Engineer: The target is a PadR family transcriptional regulator from an Acidobacteriota bacterium, possibly just one domain of it. The starting design is a 71-residue minibinder.

Target: MARSLLTDFELMILLATLRVGEGAYGVAIAREIERTGGRRVVLGAVYTALDRLERNGLVTSTVGEPTAERGGRAKRIFEVTPVGVRAVRSTQNALVSLWTGLPELKGAPS

Starting design: QNKPLAEMTLDELYDFFEENFEKAKPEGGSESELKELFEKFLSRVDSLTDVTSENMEEAFNEVFKEEFGIQ

Where does it sit?

Analyst: On a patch of helices and loops, where the target's V27, L43 and Y47 offer nonpolar surface among basic residues such as R31, R40, R73 and K75. Every structure and outcome here is a model's prediction, not a measurement.

Engineer: The first trial makes S43D and S47V in the binder's second helix. S43 grazes target K75, and S47 grazes target R73, A74 and K75. What happens?

Analyst: The pair is computed to be strongly unfavorable. D43 forms salt bridges with target R70 and K75, and V47 packs against that same stretch, but binder V51 leaves target Y47 as other contacts shift. The added bulk may reseat the binder.

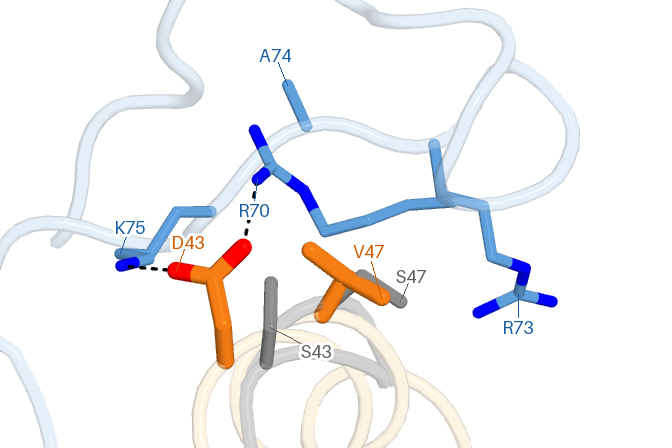
S43D and S47V beside target R70, R73, A74 and K75, with old side chains gray, new ones orange and target residues blue. In every panel, a dashed line is a polar contact in that particular model; only those that persist from model to model count as bonds in the text.

Engineer: What about T49D with E62D? The backbone of T49 hydrogen-bonds to target R76, while E62 has no lasting contact.

Analyst: They are computed to be neutral, so the parent sequence, the best design so far, stays. D49 only brushes R76, D62 remains uninvolved, and binder R44 stops packing against target R73. Those losses apparently cost little.

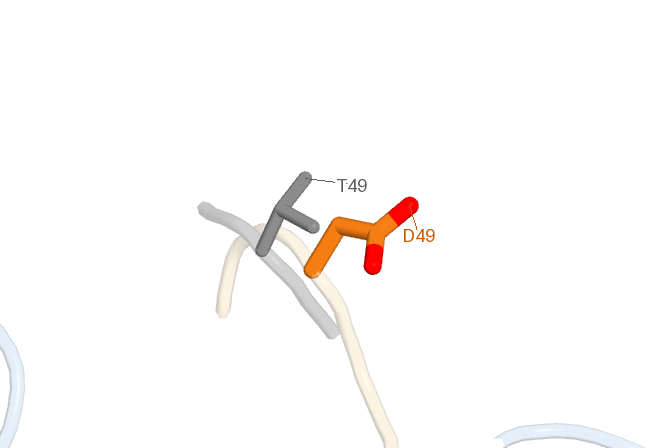
T49D, with no target residue near enough to draw.

Engineer: Next come L10V and E39K. L10 lightly touches target A30, R31, E34, V41 and L43, and E39 has a salt bridge with R31.

Analyst: This is computed to be highly unfavorable, and no reliable binding mode emerges. Lysine would put a positive charge against R31, and valine has less reach than leucine. Either could be responsible.

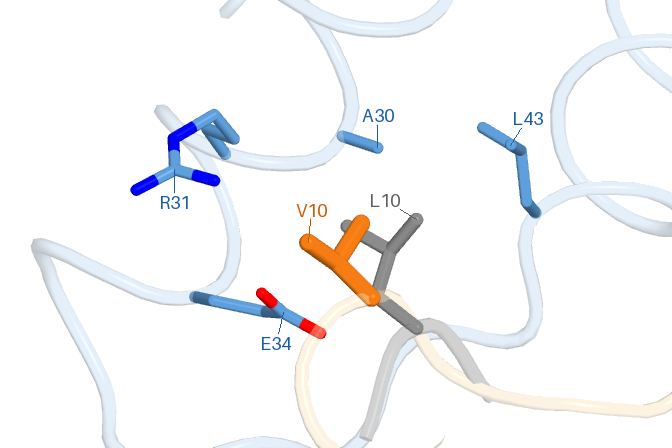
L10V near target A30, R31, E34 and L43.

Engineer: And L13M with R44E? L13 rests on target L43, and R44 lies against target R73, positive beside positive.

Analyst: The effect is computed to be negligible. M13 still contacts L43 and E44 gains a salt bridge with R73, but binder A6 loses its backbone hydrogen bond to target G44, and binder T9 leaves target V42. Gains and losses may cancel.

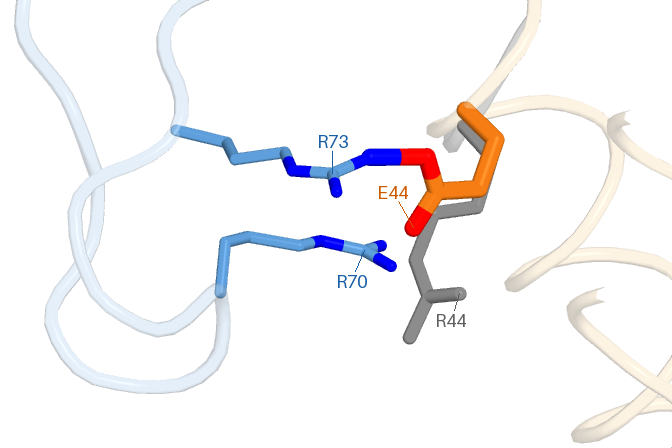
R44E with target R70 and R73.

Engineer: How do E39V and L48M fare? E39 pairs with target R31, and L48 skims target R76.

Analyst: Together they are computed to be very unfavorable. V39 has no salt bridge and merely grazes target R70, M48 still skims R76, and binder T9 slips off target V42. Losing the charge pair is the likelier cause, though it isn't isolated.

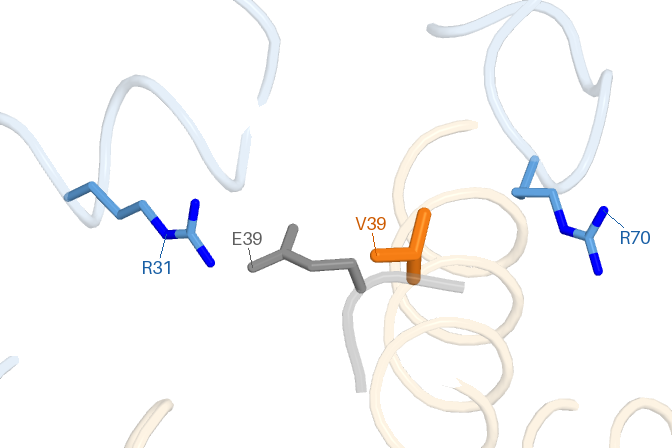
E39V with target R31 and R70.

Engineer: Now K40R and D46N. K40 has no steady partner. D46 nestles against target Y25, V27 and K75, and hydrogen-bonds to the backbone of G26 and V27, to Y47, and backbone to backbone with R76.

Analyst: That trial is computed to be strongly unfavorable, with no dependable placement of the binder. Asparagine keeps the size but trades a charged oxygen for a hydrogen-bond donor, which probably suits the target's backbone NH groups poorly.

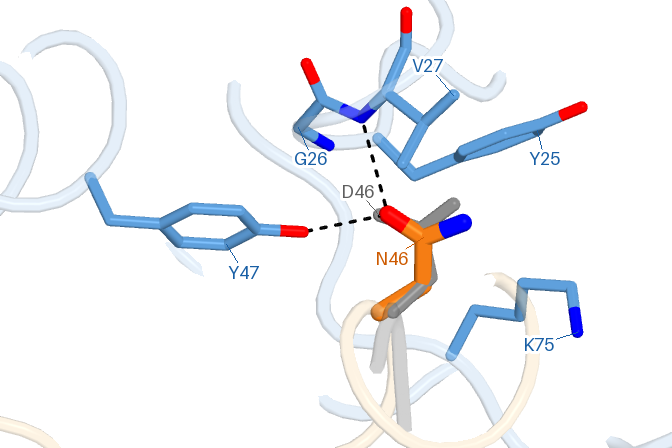
D46N among target Y25, G26, V27, Y47 and K75.

Engineer: D11P and E39A both replace acids, which pair with target R40 and R31 respectively. What follows?

Analyst: The change is computed to be sharply unfavorable, and the model cannot settle on a complex. Neither replacement can form a salt bridge, and proline may also disturb the binder's first helix.

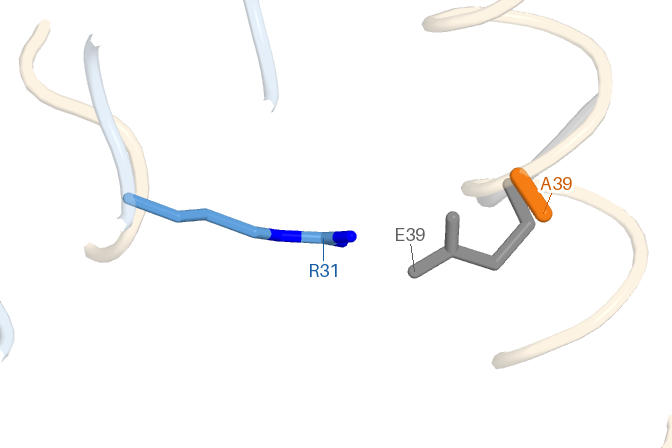
E39A beside target R31.

Engineer: What of A6I and T9S, in the binder's opening loop? A6 shares a backbone hydrogen bond with target G44, and T9 lies against target R40, V41 and V42.

Analyst: These are computed to make no real difference. I6 keeps the bond and adds packing on G44, while S9 retains only R40. A backbone bond can survive a new side chain, which may explain some of the tolerance.

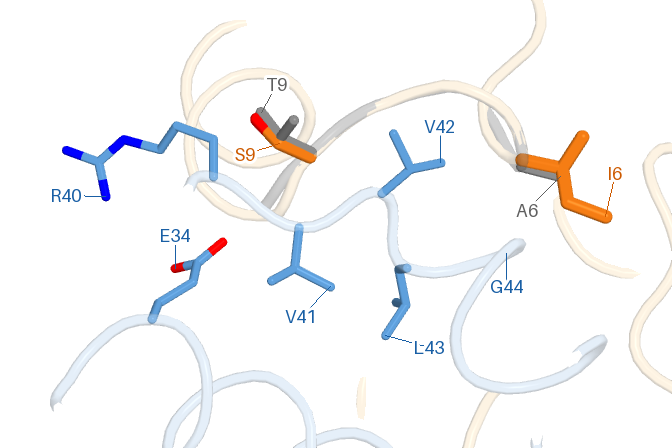
A6I and T9S near target E34, R40, V41, V42, L43 and G44.

Engineer: Then L42K and V45I. L42 sits on target V27, and V45 on target Y47.

Analyst: The combination is computed to be heavily unfavorable. Both contacts persist, but K42 brings positive charge close to target R31. Binder V51 also leaves Y47, while binder M56 moves onto target G44, Y47 and T48. Repulsion or the larger isoleucine could be shifting the fit.

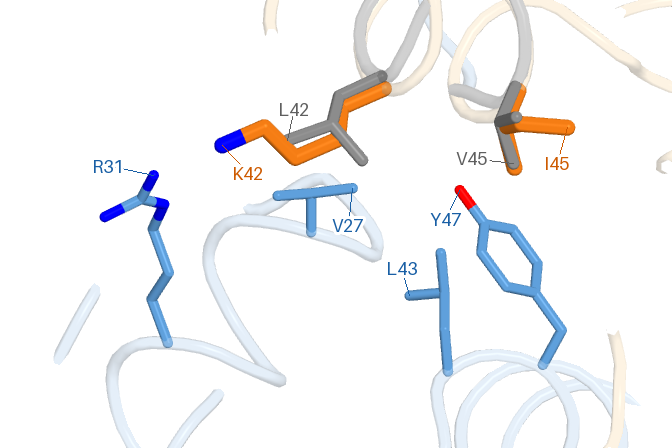
L42K and V45I with target V27, R31, L43 and Y47.

Engineer: What about S43D with R44Y? S43 just reaches target K75, and R44 presses against the like charge of target R73.

Analyst: This pair is computed to be favorable and becomes the parent sequence. D43 packs against K75 and forms a salt bridge with it, and Y44 lies on R73. Both plausibly suit this basic loop, one supplying an opposite charge and the other replacing repulsion with an aromatic face. It also points to S47V as the likelier problem in the first trial.

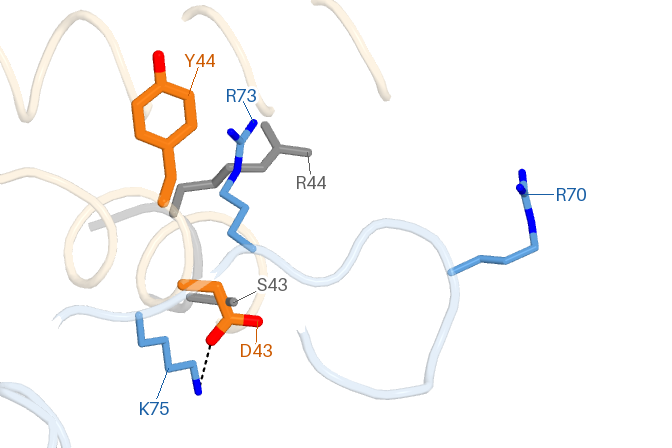
S43D and R44Y beside target R70, R73 and K75.

Engineer: On that parent sequence, how do A6E and D46F do? A6 has its backbone bond to target G44, and D46 its hydrogen bonds to target G26, V27, Y47 and R76.

Analyst: They are computed to be strongly unfavorable, leaving no credible docked arrangement. Phenylalanine is much larger and cannot make aspartate's side-chain hydrogen bonds, so I suspect it more than A6E.

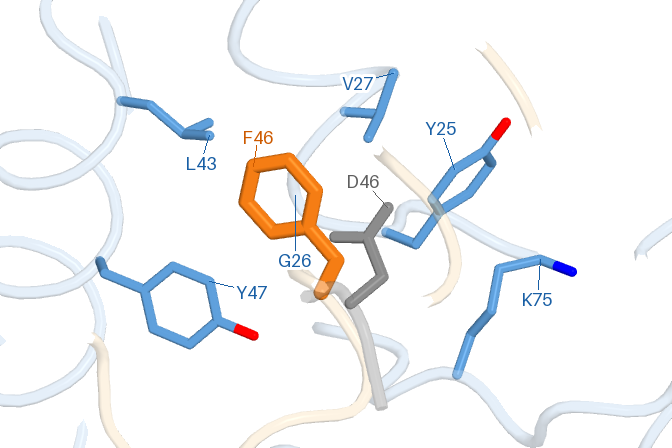
D46F among target Y25, G26, V27, L43, Y47 and K75.

Engineer: And Y44L with D46E? Y44 covers target R73, and D46 holds that same hydrogen-bond network.

Analyst: The result is computed to be very unfavorable. L44 still contacts R73, though binder D43 stops packing on target K75. E46 touches target Y25, V27 and K75 and gains a salt bridge with K75, yet all the hydrogen bonds disappear. One extra carbon seems to misplace the acid, although losing the tyrosine may contribute.

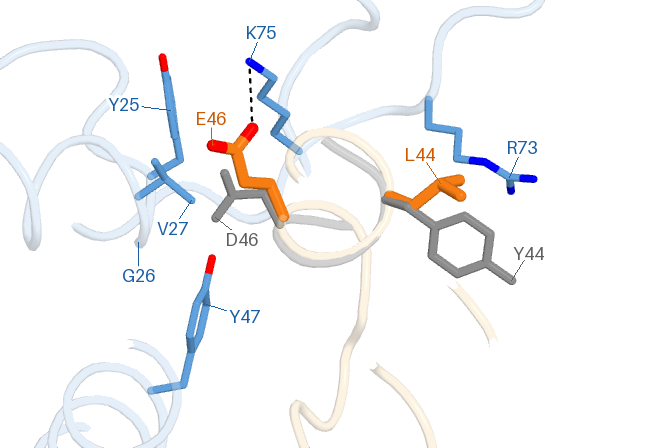
Y44L and D46E with target Y25, G26, V27, Y47, R73 and K75.

Engineer: Next are L10V and L48A. In this parent sequence, L10 packs against target L43, and L48 is at the edge of target R76.

Analyst: Shortening both is computed to be highly unfavorable, and the binder's position becomes uncertain. Valine may fall short of L43, and either leucine might also support the binder's own fold.

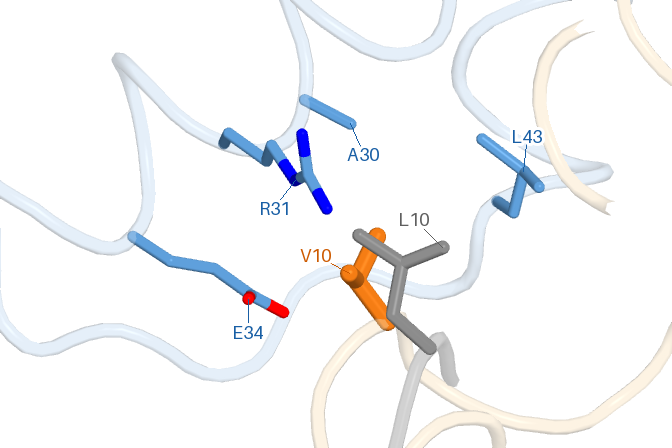
L10V beside target A30, R31, E34 and L43.

Engineer: What do T49P and D50K do? T49 bonds through its backbone to target R76, and D50 sits near another acid, target D51.

Analyst: They are computed to be favorable, and both carry into the new parent sequence. P49 keeps the backbone bond, and K50 only brushes D51 and R76. Binder D43 packs less on target K75 but keeps its salt bridge. The gain may come from removing repulsion, from proline stiffening the loop, or both.

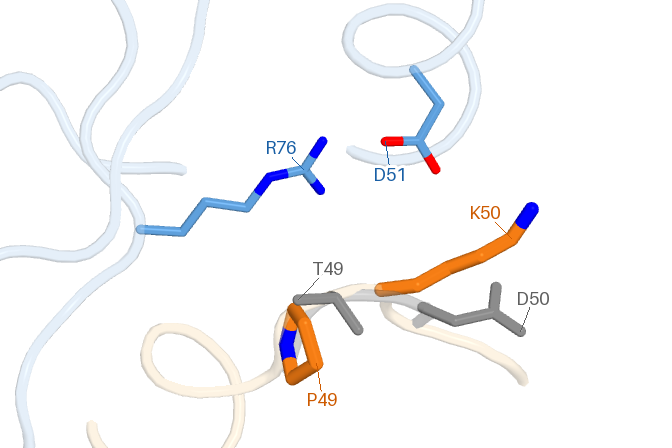
T49P and D50K near target D51 and R76.

Engineer: How about F21Y and E54A? Neither original residue touches the target consistently.

Analyst: The outcome is computed to be essentially unchanged. Neither replacement finds a steady partner, as fits positions away from the interface.

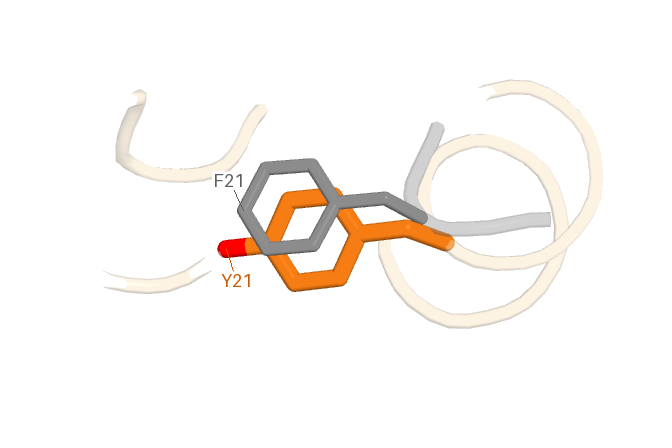
F21Y, with no target residue close enough to show.

Engineer: Then V51L and E66D. V51 leans on target Y47, and E66 has no regular contact.

Analyst: This trial is computed to be strongly unfavorable. L51 still meets Y47, D66 stays clear, and binder D43 even adds a salt bridge to target R70. The contacts don't explain the drop, though leucine may be too large here.

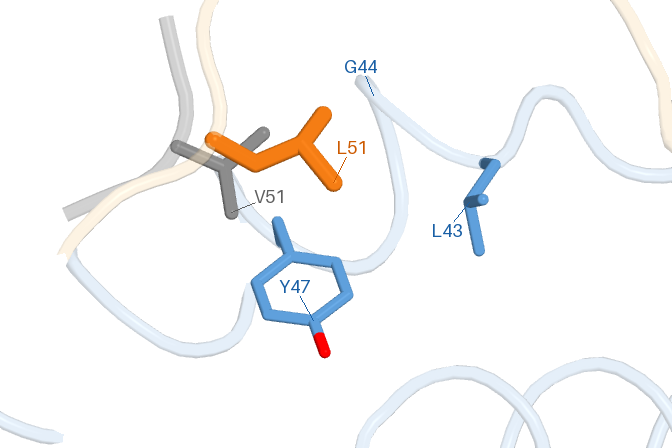
V51L with target L43, G44 and Y47.

Engineer: What happens with L10N and S47A? L10 rests against target L43, and S47 against target R73.

Analyst: The two are computed to be very unfavorable. A47 keeps its contact, but N10 only grazes L43 and its neighbors, and binder T9 loses target V42. Like valine, the shorter asparagine probably fills leucine's space poorly, and it is polar too.

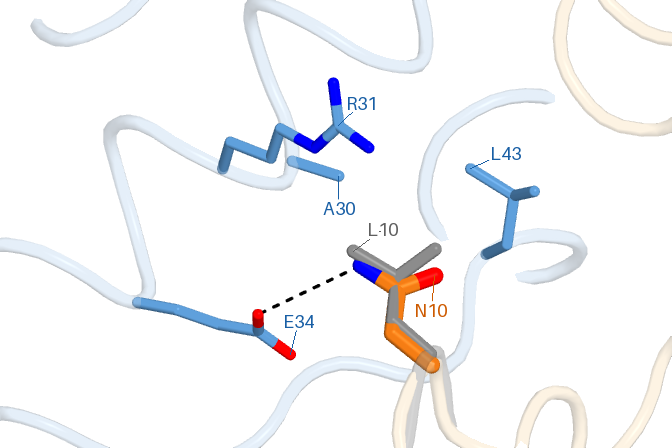
L10N near target A30, R31, E34 and L43.

Engineer: And D11K with L13V? D11 packs on target R40 and forms a salt bridge with it, while L13 contacts target L43.

Analyst: They are computed to be about neutral, so neither is kept. K11 touches R40 without a salt bridge, and V13 loses L43. Binder M56 now reaches L43, and binder D43 packs on target K75 again, perhaps compensating. The R40 salt bridge looks dispensable.

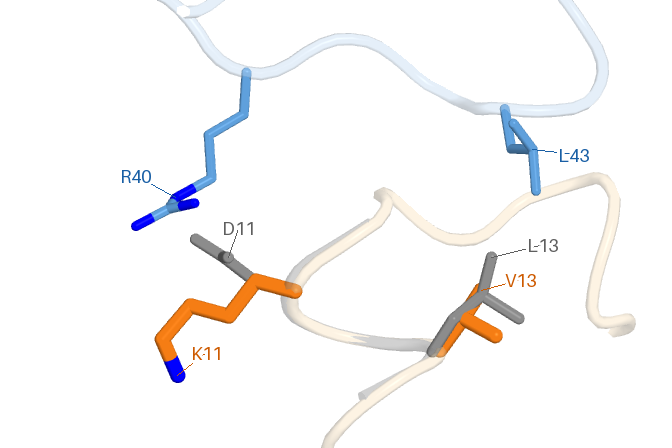
D11K and L13V with target R40 and L43.

Engineer: What about V51I and M56L? V51 lies on target Y47, and M56 has slight contact with target L43.

Analyst: That pairing is computed to be strongly unfavorable. I51 stays on Y47, L56 has no steady contact, and binder A6 loses its backbone bond to target G44. As with leucine, a larger residue at position 51 may crowd the fit, but M56L could share the cost.

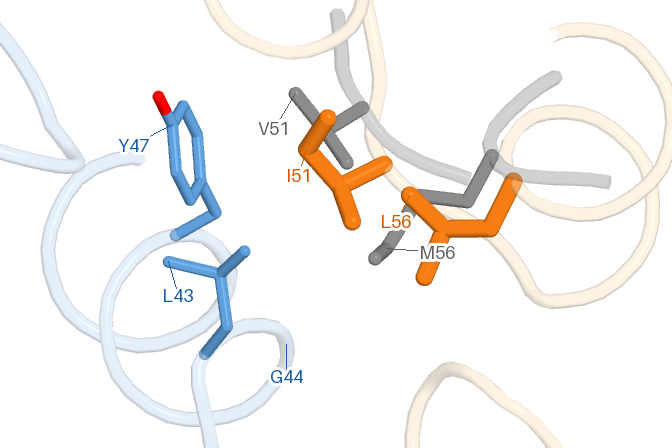
V51I and M56L near target L43, G44 and Y47.

Engineer: Which design comes out best overall?

Analyst: The one carrying S43D, R44Y, T49P and D50K. It is computed to be far more favorable than the start, with a confidently predicted interface.

Final design: QNKPLAEMTLDELYDFFEENFEKAKPEGGSESELKELFEKFLDYVDSLPKVTSENMEEAFNEVFKEEFGIQ

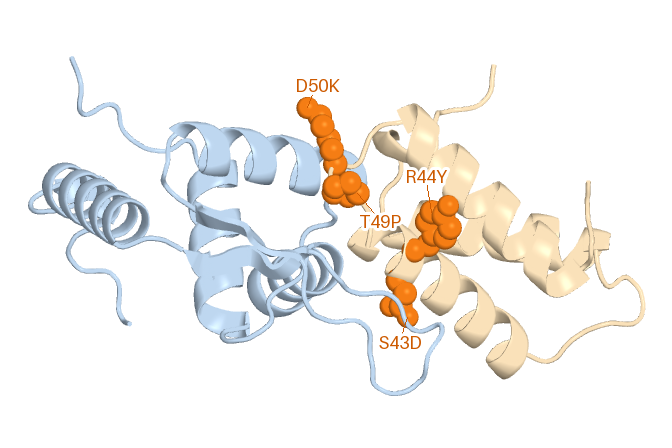
The whole final complex, with the target pale blue, the binder pale orange and side chains that differ from the start as orange spheres.

Engineer: So what does this target want from a binder?

Analyst: Mutations came in pairs, so single positions are inferences. The predictions favor aspartate at binder position 46, hydrogen-bonded to target G26, V27 and Y47. Around it they favor acids at 39 and 43, facing target R31 and K75, and tyrosine at 44 with serine at 47, against target R73.

For nonpolar packing, they favor binder L10 on target L43, binder L42 on target V27, and binder V45 and V51 on target Y47. Backbone bonds from binder positions 6 and 8 hold target G44 and L43. Proline at 49 with lysine at 50 suits the edge by target R76 and D51, while binder positions 11 and 13 look more forgiving.

The predictions argue against replacing binder D46, even with asparagine or glutamate, and against shortening L10, enlarging V51, removing the acid at 39 or placing positive charge near target R31. An extra salt bridge is not enough to improve predicted binding when the surrounding fit suffers.